# Editing a minibinder against an ACT domain-containing protein

The target is an ACT domain-containing protein from Candidatus Uhrbacteria, possibly a single domain of it. All structures and outcomes here are computational predictions, not measurements.

Target sequence: MASECVVKAIMKDITIIENDRPGLLASICSAFGRESINIKRFTAHGVGGKAVLTLGVTDPERALRVLRDNQINAVVDHVLIVKLDDKPGALADITLKLKDAGCNLKTAYIVGRNGLQVFVAVSVDEPQRAEMVLGDIIVSEG

Starting binder, 90 residues: SNLNNMELDMAVLTTLGAAPGLFAALESLTIDFDDEGNFSMEIIPKKPSKRLKRKLEKIRRDLFKDYDIDSKMEEDEDGNFYIVYKRPKQ

Structure prediction before any mutation:
């Protein structure tokens, strides 16, 4: 009987691009706390004086409403969570697989580690095709 | 429902968001929160420096001074930092 332990998932992250200012993240967290929205994953990049924040949340539809009500611009991005061996070249290997399949890898974030394994959130332009290519290493949201 | 887990997650993010210029010094900072109040953090600097390392160590200490949480920061050969925080069991 085939194992159902590996679950294919396309998960939506919320991306916020704002000036890197004190209090931005605190205001987001306060608003989400009032609405009981949990943040499961957080990634930040600093680019040209901007903070690019990516939030993995439990209720993305409500999170977007909350952000909009607080005049914070946000977009939804399609993210796949993959499990990789924690070895040099592991991310490059999936990047090549995606490229060969006609998918562009937009960004990748390490979201966690478990011993010799690393979990990476990958953002792609063709999520269904990427899911087919990476299927055996995609893990469920939780 | 455990309010302490949510409060810790918010405290971590609030403290990081209050650190001036932190995200500008980093290629990325990634945090994964689990349902038990643990988290792991990966920090990839744009350019490793002793000053950045000291700033990160201060942030680690400040994050948990009020929570009695055992934590440590590890550095790999490329100058990336990894922080794992495990909540004490009750």

The binder's first strand runs alongside a target strand, with backbone hydrogen bonds from binder L29, I31 and F33 to target A44, F42 and K40, respectively. On the binder's first helix, M6 rests on target S36, M10 on C29, T14 on A26, and L13 among L25, C29, I39 and F42. Binder loop residue F23 lies against target D20, F42 and A44, and binder D35 forms a salt bridge with target K40.

Each mutant is built on, and compared with, the best design so far, called the current lead. Edits always refer to the binder.

## 1. L13I + Y82T

With L13I + Y82T, the binder is predicted to bind much worse, and its placement becomes uncertain. In the lead, L13 meets target L25, C29, I39 and F42, while Y82, on the fourth strand, has no steady target contact. Isoleucine branches closer to the backbone and may fit this hydrophobic patch poorly, but either edit could be responsible.

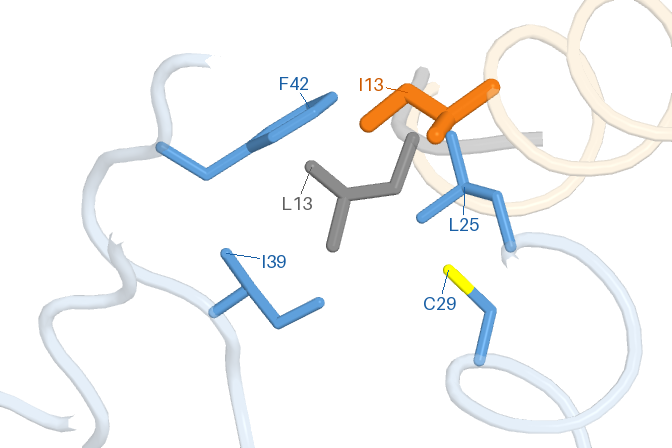
L13I beside target L25, C29, I39 and F42, with the old side chain gray, the new one orange and target residues blue. Only one of the repeated predictions is pictured each time, with dashes for its possible hydrogen bonds; only those that persist from model to model count as bonds in the text.

## 2. T14W + F33Q

The T14W + F33Q change badly hurts predicted binding, leaving no reliable pose. Tryptophan may be too bulky where T14 rests on the target's helical A26. F33 bonds to target K40 through its backbone, which glutamine could also do, though losing the ring might unsettle the strand. The effects cannot be separated.

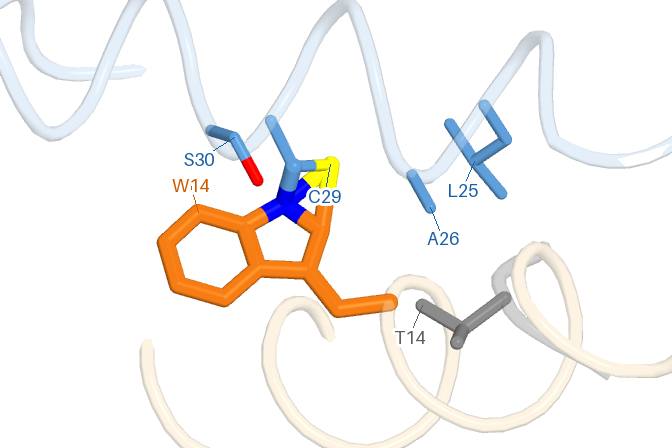
T14W near target L25, A26, C29 and S30.

## 3. L13W

After L13W, the binder is predicted to bind far more loosely and cannot be placed with confidence. Tryptophan is hydrophobic too, so the probable trouble is shape: its rigid double ring needs more room than leucine among target L25, C29, I39 and F42.

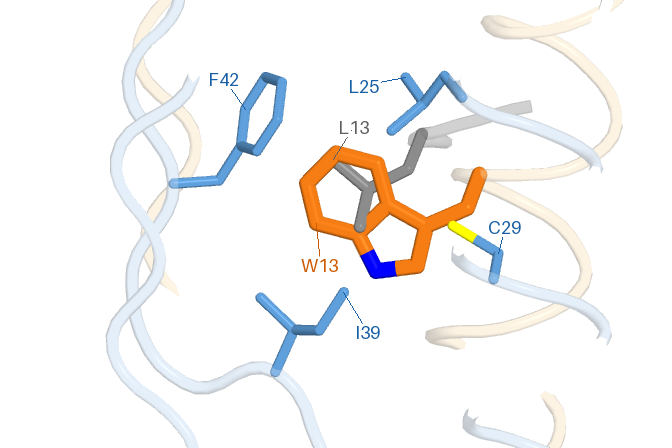
L13W with target L25, C29, I39 and F42.

## 4. F23M + F33E

In the F23M + F33E variant, the modelled hold on the target is weaker and the pose is doubtful. Methionine lacks the flat face that F23 lays against target D20, F42 and A44, while glutamate puts a charge on the pairing strand opposite target K40. Either could be costly.

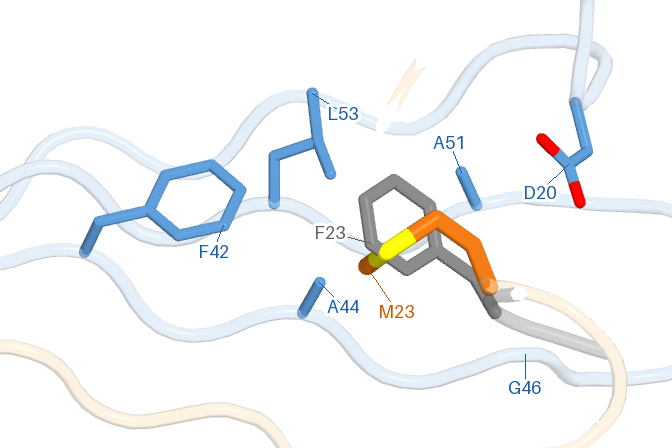
F23M, laid onto the earlier pose, near target D20, F42, A44, G46, A51 and L53.

## 5. L26A + L29V

As for L26A + L29V, the binder is expected to bind much worse, with no dependable pose. Loop residue L26 only grazes target G46, whereas L29 leans on target F42 and bonds to the A44 backbone. Shortening both may leave gaps at the interface or inside the binder.

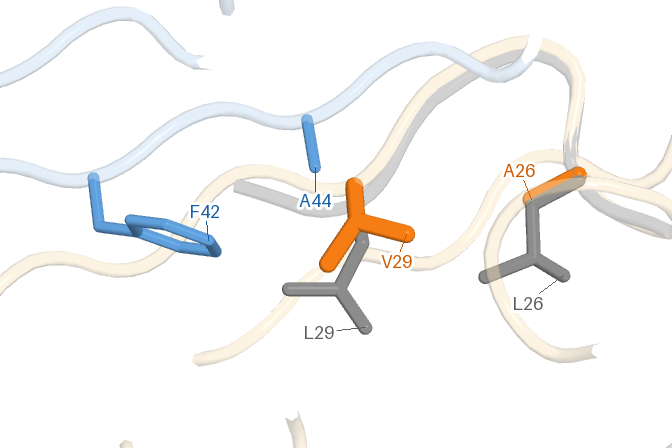
L26A + L29V, laid onto the earlier pose, with target F42 and A44.

## 6. M10W

The M10W change is very damaging to predicted binding, and the docking becomes uncertain. M10 lies against C29 on the target helix. A flexible methionine can adapt to that surface, where tryptophan probably crowds the two helices apart.

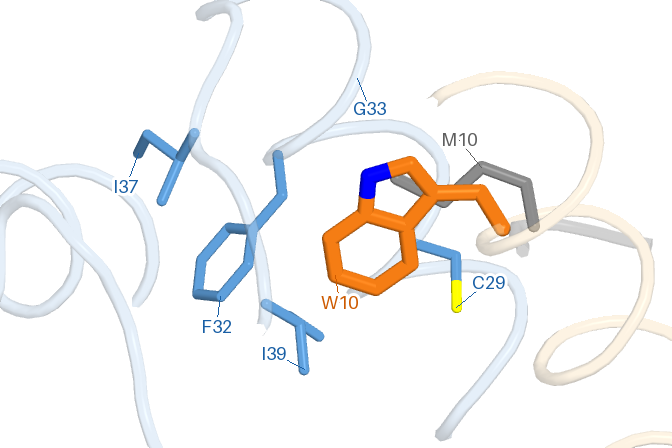
M10W near target C29, F32, G33, I37 and I39.

## 7. D32E

After D32E, the binder is predicted to bind more loosely, and no trustworthy pose emerges. D32, on the pairing strand, only brushes target K40 and R41. Glutamate keeps the negative charge that should suit them, so its extra length may matter, though such faint contacts explain little.

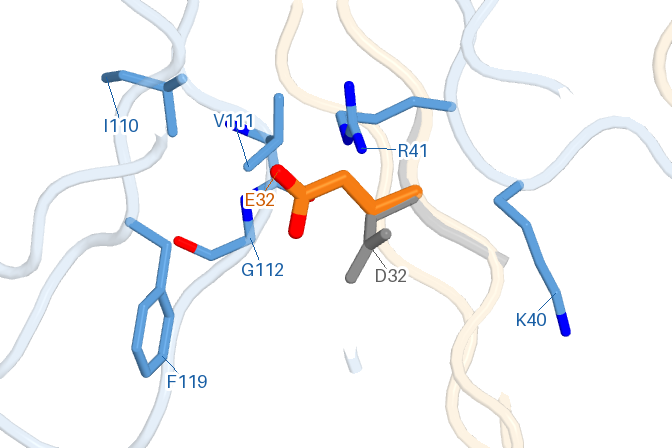
D32E, laid onto the earlier pose, near target K40, R41, I110, V111, G112 and F119.

## 8. L29I + Y82D

In the L29I + Y82D variant, the predicted hold is stronger. Position 29 keeps its backbone bond to target A44, and its side chain shifts from target F42 onto A44. Position 82 has no steady target contact in either form.

Elsewhere, binder D9 now touches target I39 and hydrogen-bonds to its backbone, and binder F23 trades target D20 for the more hydrophobic L25. Isoleucine favors strands and may steady the pairing, but neither edit can be credited alone. Both carry forward in the new lead.

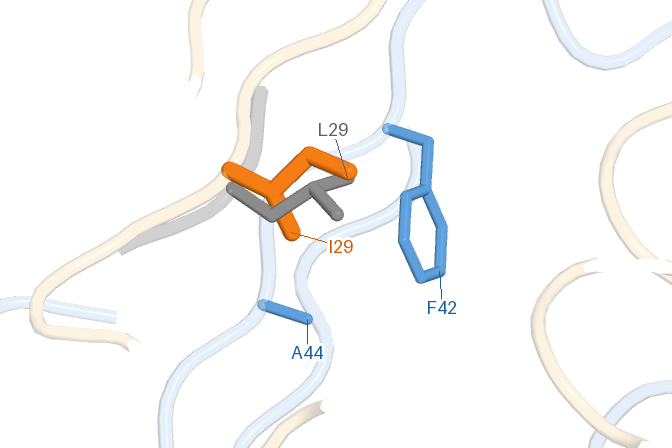
L29I beside target F42 and A44.

## 9. I43V

As for I43V, the binder ends up with worse predicted binding. Neither residue at this second-strand position steadily touches the target, yet binder D9 stops packing on target I39, and binder D32 on target R41. The smaller valine may slightly alter the binder's own packing.

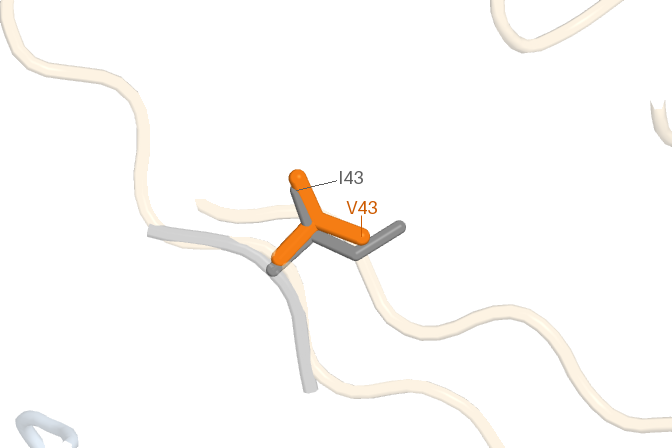
I43V, with the old binder laid onto the new pose and no target residue close enough to draw.

## 10. D32Q

The D32Q change severely hurts computed binding and leaves the pose unresolved. In the current lead, D32 lies against target R41 and forms a salt bridge with it. Glutamine is both longer and uncharged. Since glutamate also fared poorly, on the starting design, length probably matters along with charge.

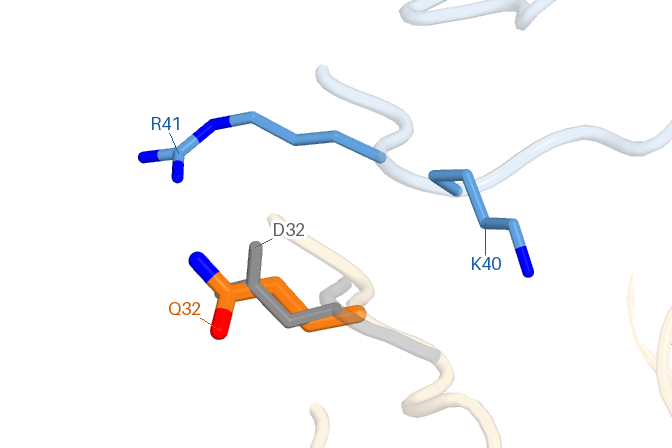
D32Q, laid onto the earlier pose, beside target K40 and R41.

## 11. I44K + D82Y

After I44K + D82Y, the binder is expected to bind far more loosely, with no credible placement. The edits put a charge on the second strand and restore the original tyrosine on the fourth. Neither position steadily touches the target in the lead, so contacts do not explain the drop.

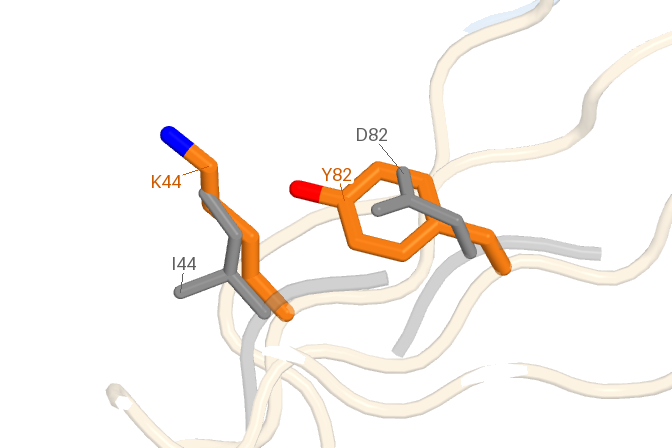
I44K + D82Y, laid onto the earlier pose, with no target residue in drawing range.

## 12. P20K

In the P20K variant, the computed hold is weaker. This loop position has no steady target contact before or after, but binder D32 loses its packing and salt bridge with target R41. Proline restricts the backbone, so replacing it may loosen the loop leading to binder F23.

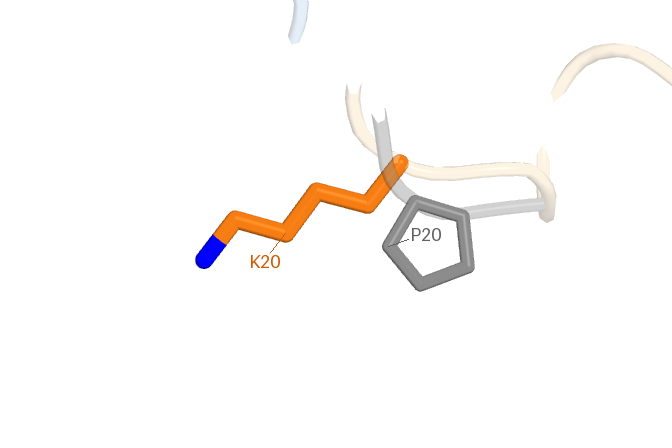
P20K, with no target residue near enough to show.

## 13. L13M + I29Q

As for L13M + I29Q, predicted binding ends up much worse and the pose is in doubt. L13 sits against target C29, I39 and F42, and I29 against target A44. Methionine changes the shape of the helix contact, while glutamine brings a polar amide to a nonpolar strand contact. Both may contribute.

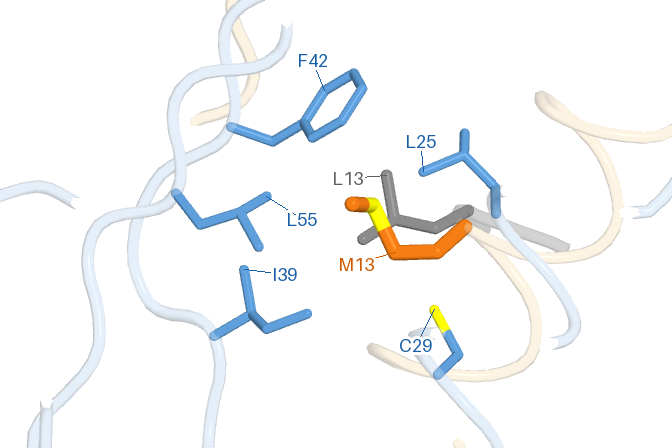
L13M, laid onto the earlier pose, near target L25, C29, I39, F42 and L55.

## 14. L13M

The L13M change alone hurts predicted binding. Methionine keeps target C29 and F42 and reaches L25, but loses I39. With isoleucine and tryptophan also appearing in poorer mutants, leucine's particular shape seems to suit this patch. The drop is milder than in mutant 13, suggesting that I29Q added a cost there.

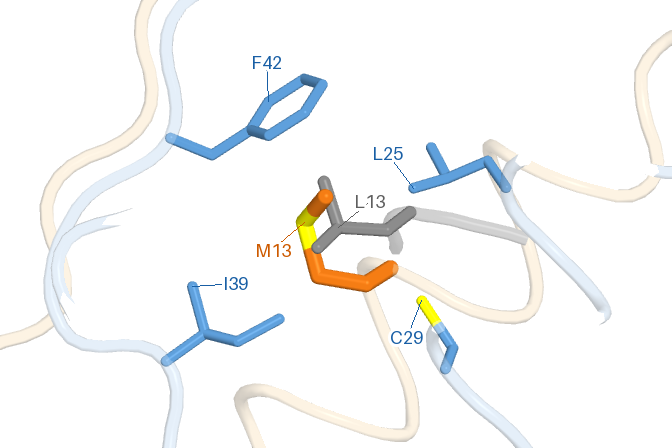
L13M among target L25, C29, I39 and F42.

## 15. F64K

After F64K, the binder is predicted to bind far more tightly. Position 64, on the second helix, has no steady target contact with either side chain. Binder T14 regains its contact with target A26, while binder D9 lets go of target I39 and binder D32 stops packing on target R41, keeping the salt bridge.

These shifts hardly explain so large a gain, which may come from a change in how the binder's helices settle. F64K joins L29I + Y82D in the new lead.

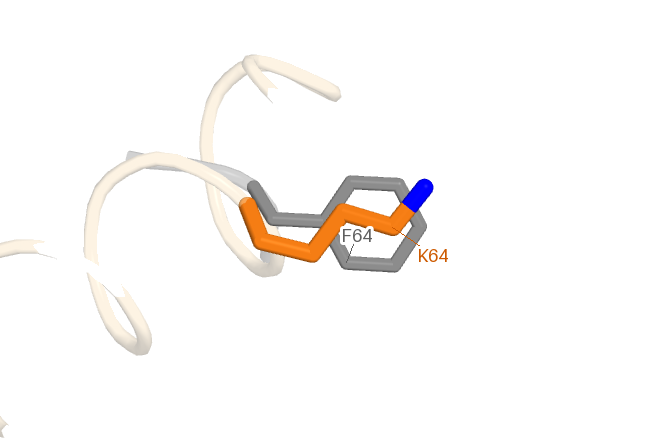
F64K, too far from the target for any of its residues to be drawn.

## 16. I43V

In the I43V variant of this lead, the predicted hold is essentially unchanged, so the edit is not kept. Position 43 again has no steady target contact. The packing that valine cost in mutant 9 is already absent here, which may be why it is now tolerated.

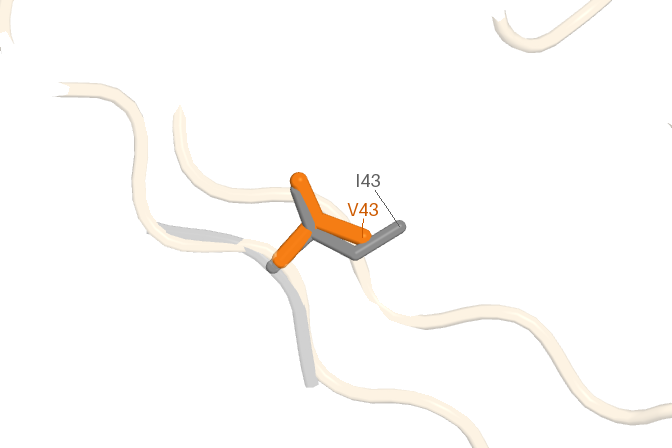
I43V, with the old binder laid onto the new pose and no target residue nearby.

## 17. D9N + I44K

As for D9N + I44K, the binder is predicted to bind about as well as before, and the lead stays. On the first helix, D9 has no steady target contact, whereas N9, whose amide can donate hydrogen bonds, bonds to target N38 and the I39 backbone. Binder K44 remains off the interface.

Binder M10 also gains target N38, and the binder's A24 backbone bonds to target D20. The added contacts bring no net benefit, perhaps because burying polar groups costs hydration, or because the edits offset each other.

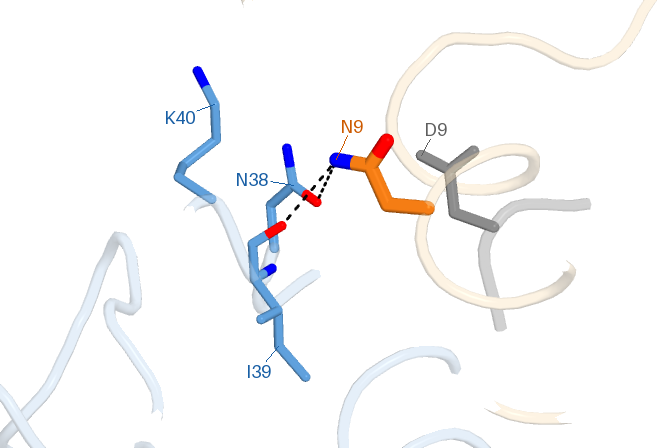
D9N beside target N38, I39 and K40.

## 18. P20K

The P20K change hurts modelled binding on this lead too. Neither proline nor lysine steadily touches the target, and this time no contact is lost elsewhere. The broken salt bridge in mutant 12 is therefore unlikely to be the whole story, while a looser loop would fit both results.

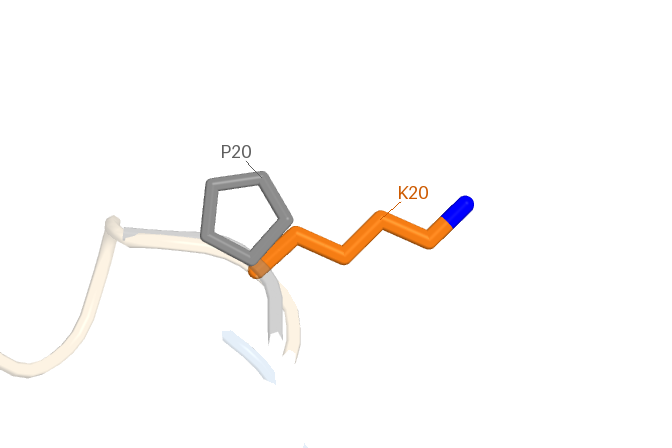
P20K, with the old binder laid onto the new pose and no target residue in range.

## 19. A24K + E36K

After A24K + E36K, the binder is expected to bind more loosely. Loop residue A24 skims target D20 and G46, while K24 only skims D20, forming no salt bridge despite the opposite charges. Position 36, in another loop, has no steady target contact either way. Binder F23 loses its backbone bond to target G46, which may reflect a disturbed loop, though neither edit is isolated.

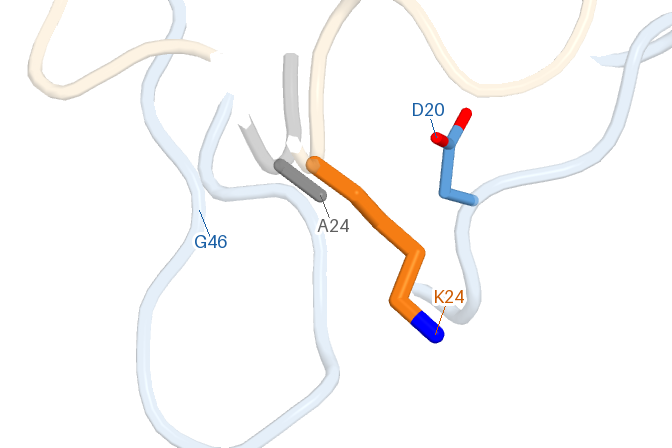
A24K near target D20 and G46.

## The best design

Mutant 15, carrying L29I + F64K + Y82D, is the best overall. It has a confidently modelled interface and is predicted to bind far better than the start.

Final sequence: SNLNNMELDMAVLTTLGAAPGLFAALESITIDFDDEGNFSMEIIPKKPSKRLKRKLEKIRRDLKKDYDIDSKMEEDEDGNFDIVYKRPKQ

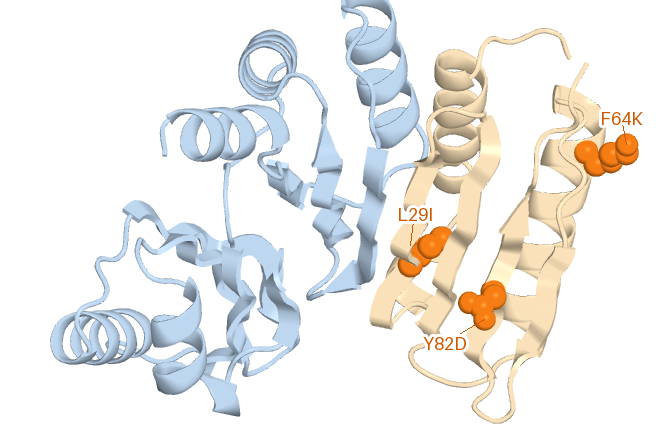
The final complex, with the target pale blue, the binder pale orange and side chains that differ from the start as orange spheres.

## What this target wants

The predictions favor a binder strand paired with the target's K40–A44 stretch. Binder I29, I31 and F33 supply backbone bonds and hydrophobic packing against target A44, F42 and K40, respectively. Short acidic side chains suit the neighboring positive charges, with binder D32 meeting target R41 and binder D35 meeting target K40.

On the binder helix, they favor moderately sized side chains: leucine at 13 against target C29, I39 and F42, methionine at 10 against C29 and I39, and a small threonine at 14 against A26. Binder M6 covers target S36 and N38. In the loop, the aromatic F23 of the binder spreads over target L25, F42, A44, H45 and L53, while its backbone and binder K46 both hydrogen-bond to the target's G46 backbone.

Away from the interface, the predictions favor lysine at binder position 64 and proline at 20, with D82 supported only in combination with I29. They argue against tryptophan at 10 or 13, methionine at 13, and longer side chains at 32. Mutants that shrink position 29 or make it polar, replace F23 or F33, or enlarge T14 or A24 also have weaker predicted binding, though each carries a second edit.